Interviewer: The target is bacterial small ribosomal subunit protein bS20: MPQHKSAEKRMRTSAEARIRNRQKRTRCRAAEKKVLSLADKPTAQVELAKVFALLDHMATKGLYHQNTTARIKAKLSRHVGSLQG

The starting nanobody, numbered sequentially along its chain, is: QVQLQESGGGLVQPGGSLRLSCAASGRTSSDYAMGWFRQAPGKGREFVASIDWDGYFKDYTDSVKGRFTISRDNAKNTMYLQMNNLKPEDTATYYCARLKPDGDPYYVENYDHWGQGTQVTVSS

A model of the two together, with the target as the first chain:
């Protein structure tokens, strides 16, 4: 088995994984910001539910610790709960 | 270089449907989030939808939610936009684009490769 080819594949695969993981974190942060930018409570509640699912996905993928997702969910819930309407 | 090519545009009546395709050259595009933008005459490009590399994170501008569905098939290196219940205000040139790794998907400047565009016209 060619050791040099296995190492090259592993290095390429690691670089691809870093790109993919970075993008998921960036996308998750963008979704959080969207919820925080909303002032309409019914609209924000719909978006909050979607972000909760995304945060659970991030924890399942090992990209966020469960404590991190819980902290973010609490922050977003407080924001949405404070909105009028 | 990555090249993107849209297809599937056309003339449809209000309430009709179209499916846009975005074919990408090169395997590296399957590791990137992708998006659809549209541009009506005299206006800037506006965000329509985005999808992450594995298809789990999807997002849409408010005016198309419930009517448009973004998807991708990484084996074919192709992204799609299914557009249902089309309205005259959906008339525009539609562009597909590849998102930079650290880019927020809502902003044009965060996309580094663009297709040539495909025209969608919704008219009675």
């Amino acid at each position: 088995m060619p050791q040099h080819k296995s190492a090259e594949k592993r290095m390429r695969t690691s670089a691809e994984a870093r790109i993919r993981n970075r993008q998921k974190r960036t996308r998750c942060r963008a979704a959080e910001k969207k919820v925080l930018s909303l002032a309409d409570k019914p609209t924000a509640q719909v978006e909050l539910a979607k972000v909760f699912a995304l945060l659970d996905h991030m924890a399942t993928k090992g990209l966020y610790h469960q404590n991190t997702t819980a902290r973010i969910k609490a922050k977003l819930s407080r924001h949405v709960g404070s909105l009028q309407g | 270089q990555v090249q993107l090519q849209e297809s599937g545009g056309g003339l449809v009546q209000p309430g009709g449907s179209l499916r846009l395709s975005c074919a990408a050259s090169g395997r590296t595009s399957s590791d990137y989030a992708m998006g659809w933008f549209r541009q009506a005459p005299g206006k800037g490009r506006e965000f329509v939808a985005s999808i992450d590399w594995d298809g789990y994170f999807k997002d849409y501008t408010d005016s198309v939610k419930g009517r448009f569905t973004i998807s991708r098939d990484n084996a074919k290196n192709t992204m799609y936009l299914q557009m249902n219940n089309l309205k005259p205000e959906d008339t525009a040139t539609y562009y597909c684009a590849r998102l930079k790794p650290d880019g927020d998907p809502y902003y044009v400047e965060n996309y580094d490769h663009w297709g040539q565009g495909t025209q969608v016209t919704v008219s009675s």

Designer: The structures and binding effects, however plausible, are only computed predictions.

Interviewer: Hypothetically, would I51L/D102Y make this binder worse or better?

Designer: Worse, by prediction. In CDR2, L51 only grazes target R27, as isoleucine did. In CDR3, Y102 still lies against target R22 but loses aspartate's salt bridge, a plausible cost.

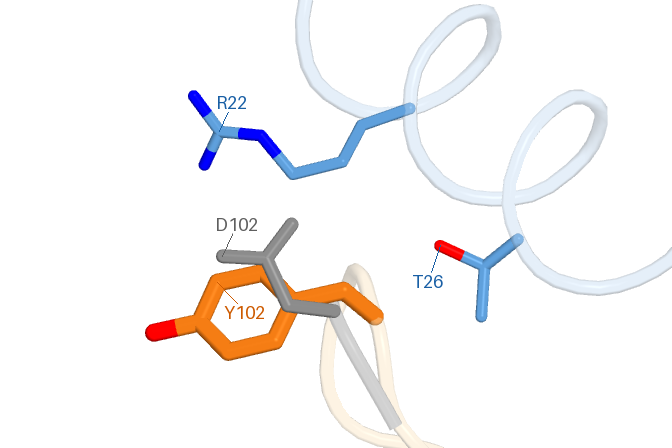
D102Y near target R22 and T26, with the old side chain gray, the new orange and target residues blue. Each close-up shows one of several predicted models, with close polar atoms joined by dashes; only those that persist from model to model count as bonds in the text.

Interviewer: Up, down or flat: predicted binding after S30D?

Designer: Sharply down, with no reliable pose. S30, in CDR1, has no steady target contact, so the contacts don't explain it.

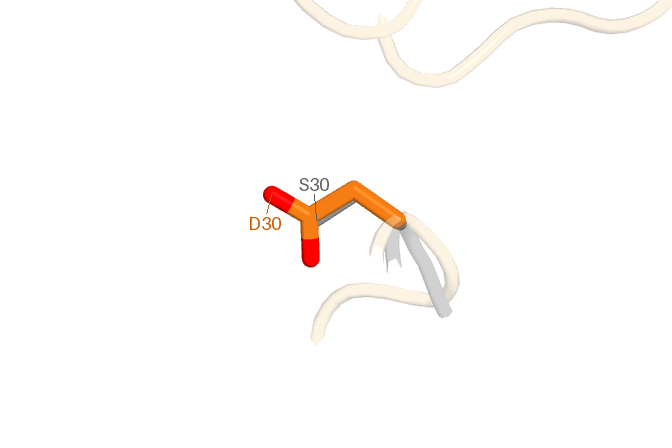
S30D overlaid on the earlier pose, with no target residue close enough to draw.

Interviewer: Is Y32N/D52Q predicted to bind more tightly than the running best?

Designer: No, far more weakly, and its placement is uncertain. It removes CDR1's ring against target I19 and CDR2's D52 salt bridge to target K24. Either could matter.

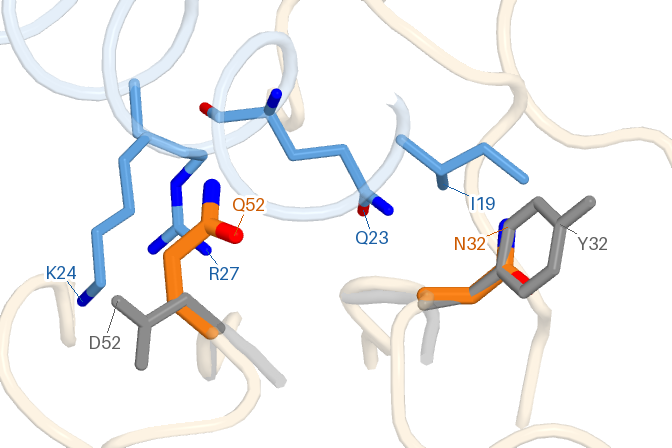
Y32N/D52Q on the earlier pose, near target I19 and K24.

Interviewer: Would P101G/G103L hurt or help?

Designer: It is predicted to hurt badly, leaving no dependable pose. Both CDR3 residues only brush the target, around T26. Losing rigid proline and flexible glycine may reshape the loop.

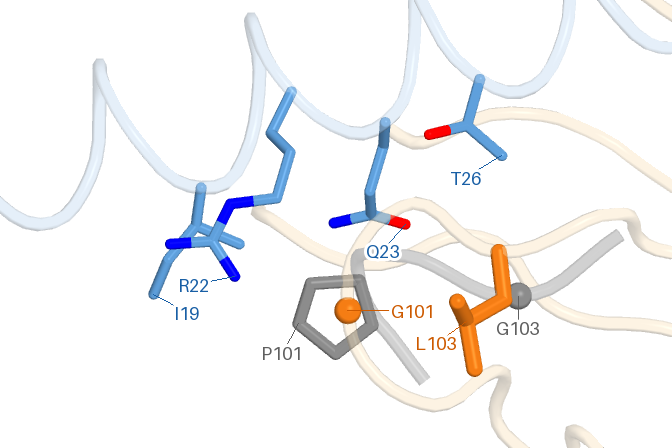
P101G/G103L on the earlier pose, near target I19, R22 and T26.

Interviewer: Which way does modelled binding go with I51Y/D52Q?

Designer: Far down, with no settled pose. The bridge to target K24 goes again, while a bulky ring replaces I51, which hardly reaches the target. Their effects can't be separated.

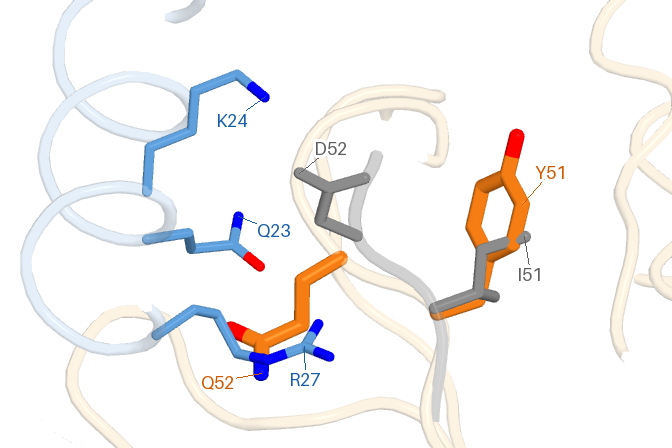
I51Y/D52Q on the earlier pose, near target K24 and R27.

Interviewer: Does D31N bind more tightly?

Designer: Yes, by prediction, and it becomes the running best. In CDR1, D31 forms a salt bridge with target R20 but sits near the like charge of target E16. Neutral asparagine packs against both and hydrogen-bonds to R20, probably keeping a useful contact without the repulsion.

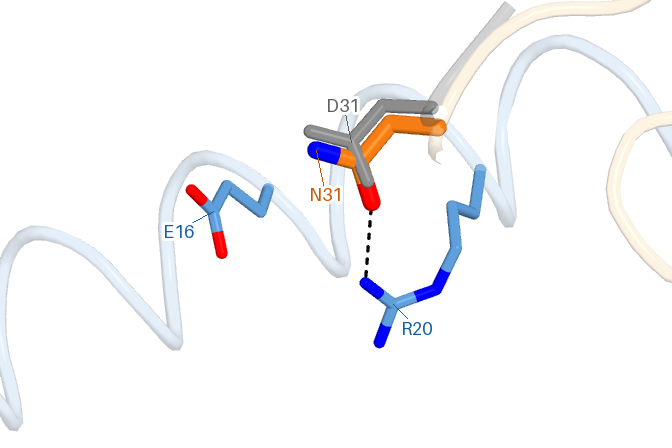
D31N beside target E16 and R20.

Interviewer: Would W53E/F57D make that design worse or better?

Designer: Far worse in the model, with no trustworthy pose. In CDR2, W53 lies against target R20 and K24, and F57 against target R27 and L54. Acids might suit the basic residues, but both rings go, and aspartate is a poor partner for leucine.

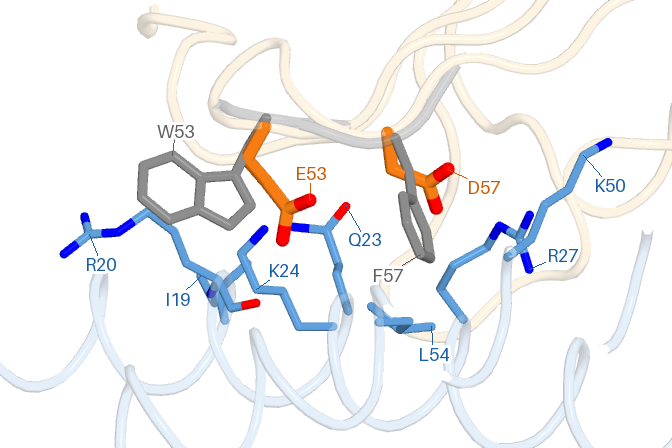
W53E/F57D on the earlier pose, near target R20, K24, R27 and L54.

Interviewer: Up, down or flat after Y56S/F57W?

Designer: Predicted binding goes down. W57 keeps phenylalanine's contacts with target R27 and L54. S56 gives up tyrosine's packing against target H57 for a hydrogen bond to target K24. New salt bridges appear elsewhere, but apparently don't compensate.

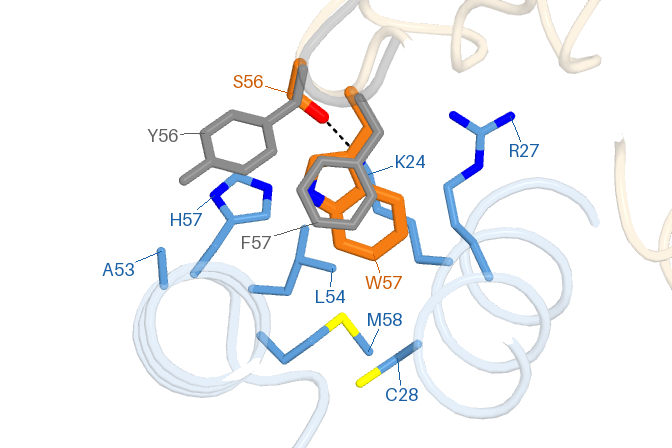
Y56S/F57W near target K24, R27, L54 and H57.

Interviewer: Does D54Y/P101A beat the running best?

Designer: No, predicted binding is much weaker and the pose unresolved. Binder D54 loses its salt bridge to target K24, and the proline resting on target I19 and R22 is gone. Either loss could be responsible.

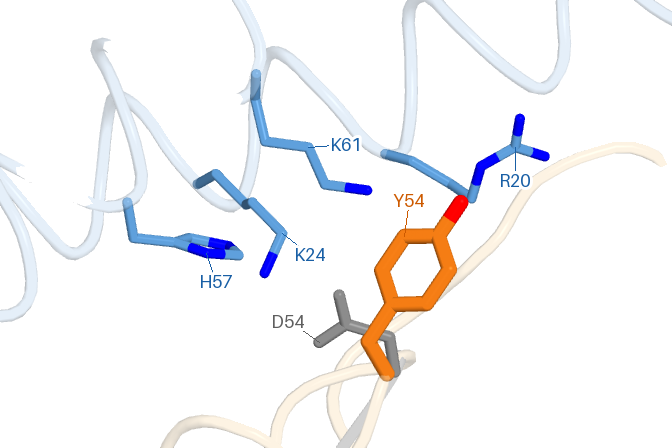
D54Y on the earlier pose, near target K24, H57 and K61.

Interviewer: Would Y32R/D52E be worse or better?

Designer: Much worse, by prediction, with no clear placement. Glutamate keeps the charge facing target K24 but is longer. Arginine replaces the ring on target I19, bringing positive charge to an already basic surface, which may be unfavorable.

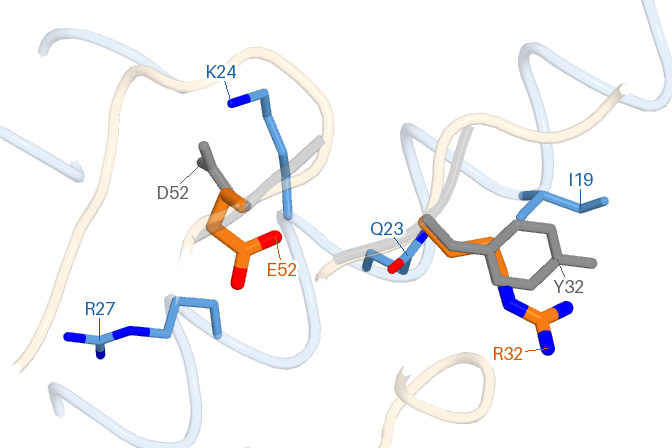
Y32R/D52E on the earlier pose, near target I19 and K24.

Interviewer: Where does binding go with W53E/Y56A?

Designer: Steeply down in the prediction, without a credible pose. CDR2 loses the rings that meet target R20, K24 and H57, perhaps too much packing at once.

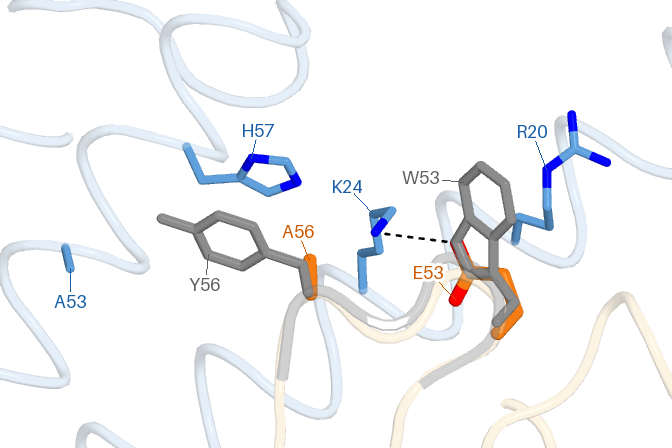
W53E/Y56A near target R20, K24 and H57.

Interviewer: Does D52Y/D104V bind more tightly?

Designer: Yes, predicted binding improves, making this the running best. Y52 trades the salt bridge to target K24 for packing on target Q23 and R27, so that bridge is dispensable here. In CDR3, V104 only skims target T26 and A30. The ring is the more visible explanation, but removing the charge at binder position 104 may contribute.

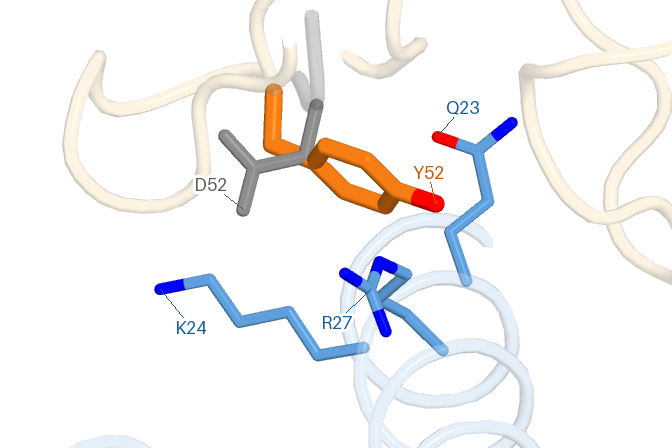
D52Y beside target Q23, K24 and R27.

Interviewer: Would R27Y/F57H hurt or help?

Designer: The model says it hurts greatly and gives no firm pose. Replacing the binder's R27, in CDR1, removes a like charge near target R12. But polar histidine may poorly replace F57, which now packs against target K24, R27, L54 and H57.

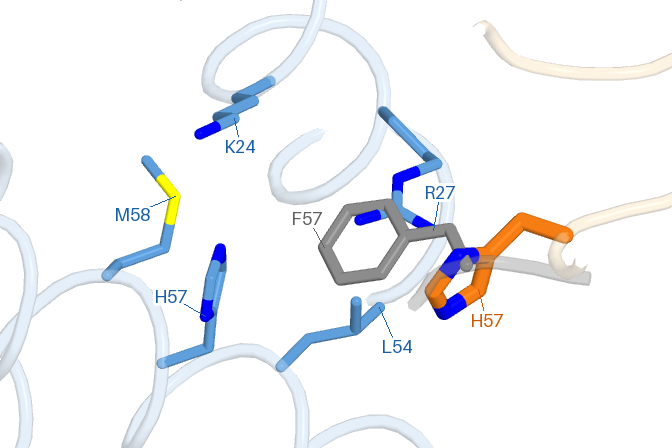
F57H near target K24, R27, L54 and H57.

Interviewer: Up, down or flat with N31D/Y106R?

Designer: Far down, as predicted binding goes. D31 regains its bridge to target R20 along with the repulsion from target E16, undoing an earlier gain. In CDR3, Y106 hydrogen-bonds to target R27, whereas arginine finds no steady contact. Both probably cost something.

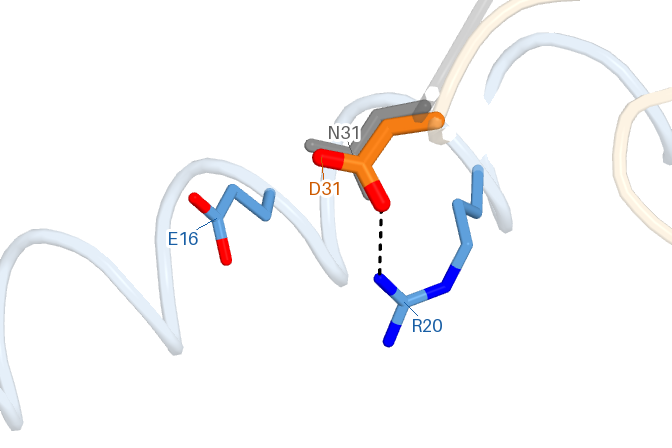
N31D beside target E16 and R20.

Interviewer: Does S30D/W53D bind more tightly than the running best?

Designer: Yes, by prediction, and it is carried forward. D53 keeps tryptophan's packing against target R20 and K24 and adds salt bridges to both. D30 packs on target E16 and makes a backbone hydrogen bond with R20. Binder Y32 gains contact with those two residues as N31 lets go. S30D alone fared badly earlier, so its effect seems to depend on its surroundings, and neither mutation can take sole credit.

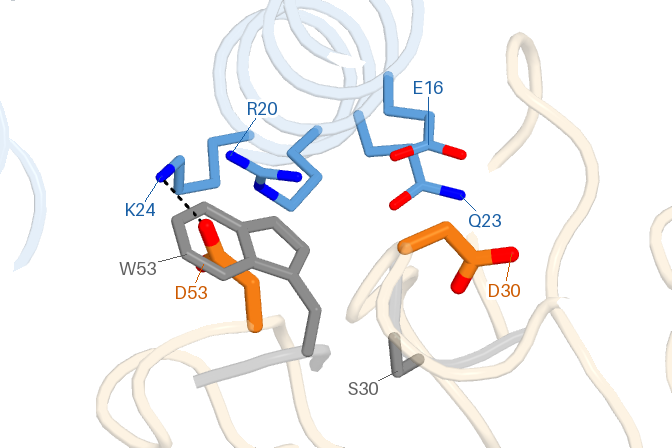
S30D/W53D near target E16, R20 and K24.

Interviewer: Would Y52W/F57Q make things worse or better?

Designer: Far worse, in the prediction. W52 reaches target L54 but leaves Q23. Q57 scarcely meets the patch phenylalanine covered, including target L54 and M58. The pose shifts, and binder D30 and Y32 lose target E16. Weaker hydrophobic packing and a bulkier ring could both contribute.

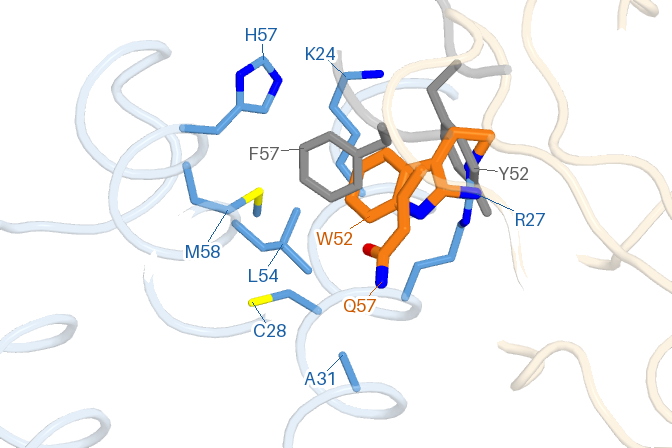
Y52W/F57Q near target K24, R27, L54 and M58.

Interviewer: Which way does binding move with D54S/F57Y?

Designer: Modelled binding drops steeply, with no reliable pose. Serine cannot keep binder D54's salt bridge to target K61 and may miss its hydrogen bond to target H57. Tyrosine adds a hydroxyl near target L54 and M58, where it may fit poorly.

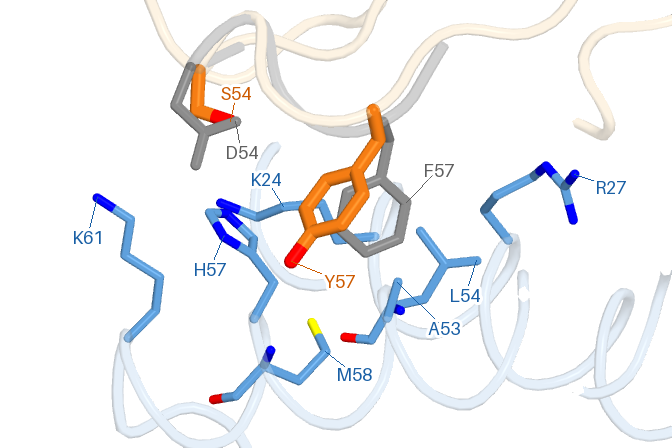
D54S/F57Y on the earlier pose, near target L54, H57, M58 and K61.

Interviewer: Does Y52F/D53G bind more tightly?

Designer: No, predicted binding is weaker. F52 keeps tyrosine's packing on target Q23, K24 and R27, while G53 loses the packing and salt bridges with target R20 and K24. That points toward the glycine, although the missing hydroxyl isn't tested alone.

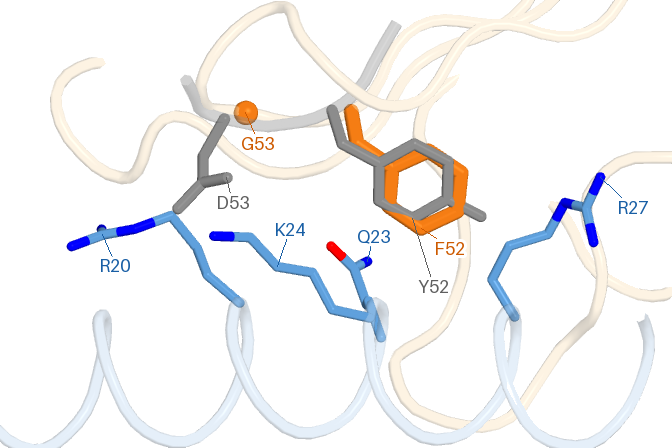
Y52F/D53G near target R20, Q23, K24 and R27.

Interviewer: Which design is best overall?

Designer: The one carrying S30D/D31N/D52Y/W53D/D104V. It is predicted to bind far better than the start, with a confidently modelled interface: QVQLQESGGGLVQPGGSLRLSCAASGRTSDNYAMGWFRQAPGKGREFVASIYDDGYFKDYTDSVKGRFTISRDNAKNTMYLQMNNLKPEDTATYYCARLKPDGVPYYVENYDHWGQGTQVTVSS

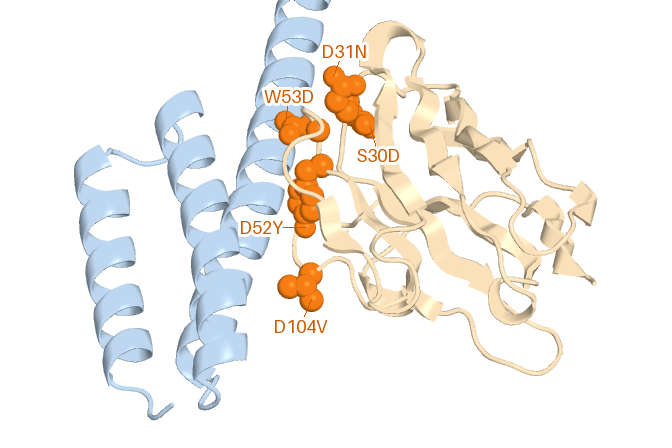
The final complex, with the target pale blue, the binder pale orange and side chains changed from the start as orange spheres.

Interviewer: What does this target want from a binder?

Designer: The predictions favor aromatic packing and well-placed acids against its basic helices. CDR2 carries much of the interface: Y52 against target Q23, K24 and R27, Y56 against target L54 and H57, and F57 on the patch including target L54 and M58. Binder D53 pairs with target R20 and K24, D54 with target K61, and D59 with target R27.

In CDR1, they favor Y32 on target I19 and neutral asparagine at position 31, while D30 succeeds only in the later combination. In CDR3, they favor keeping P101 on target I19, D102 paired with target R22, and Y106 hydrogen-bonded to target R27.

Avoid adding acids on charge alone, since aspartate at binder position 31 sits uncomfortably near target E16. Be wary of new arginines, of stripping CDR2's side chains down, and of replacing F57. Every variant changing that phenylalanine is predicted to bind worse, though each also carries another mutation.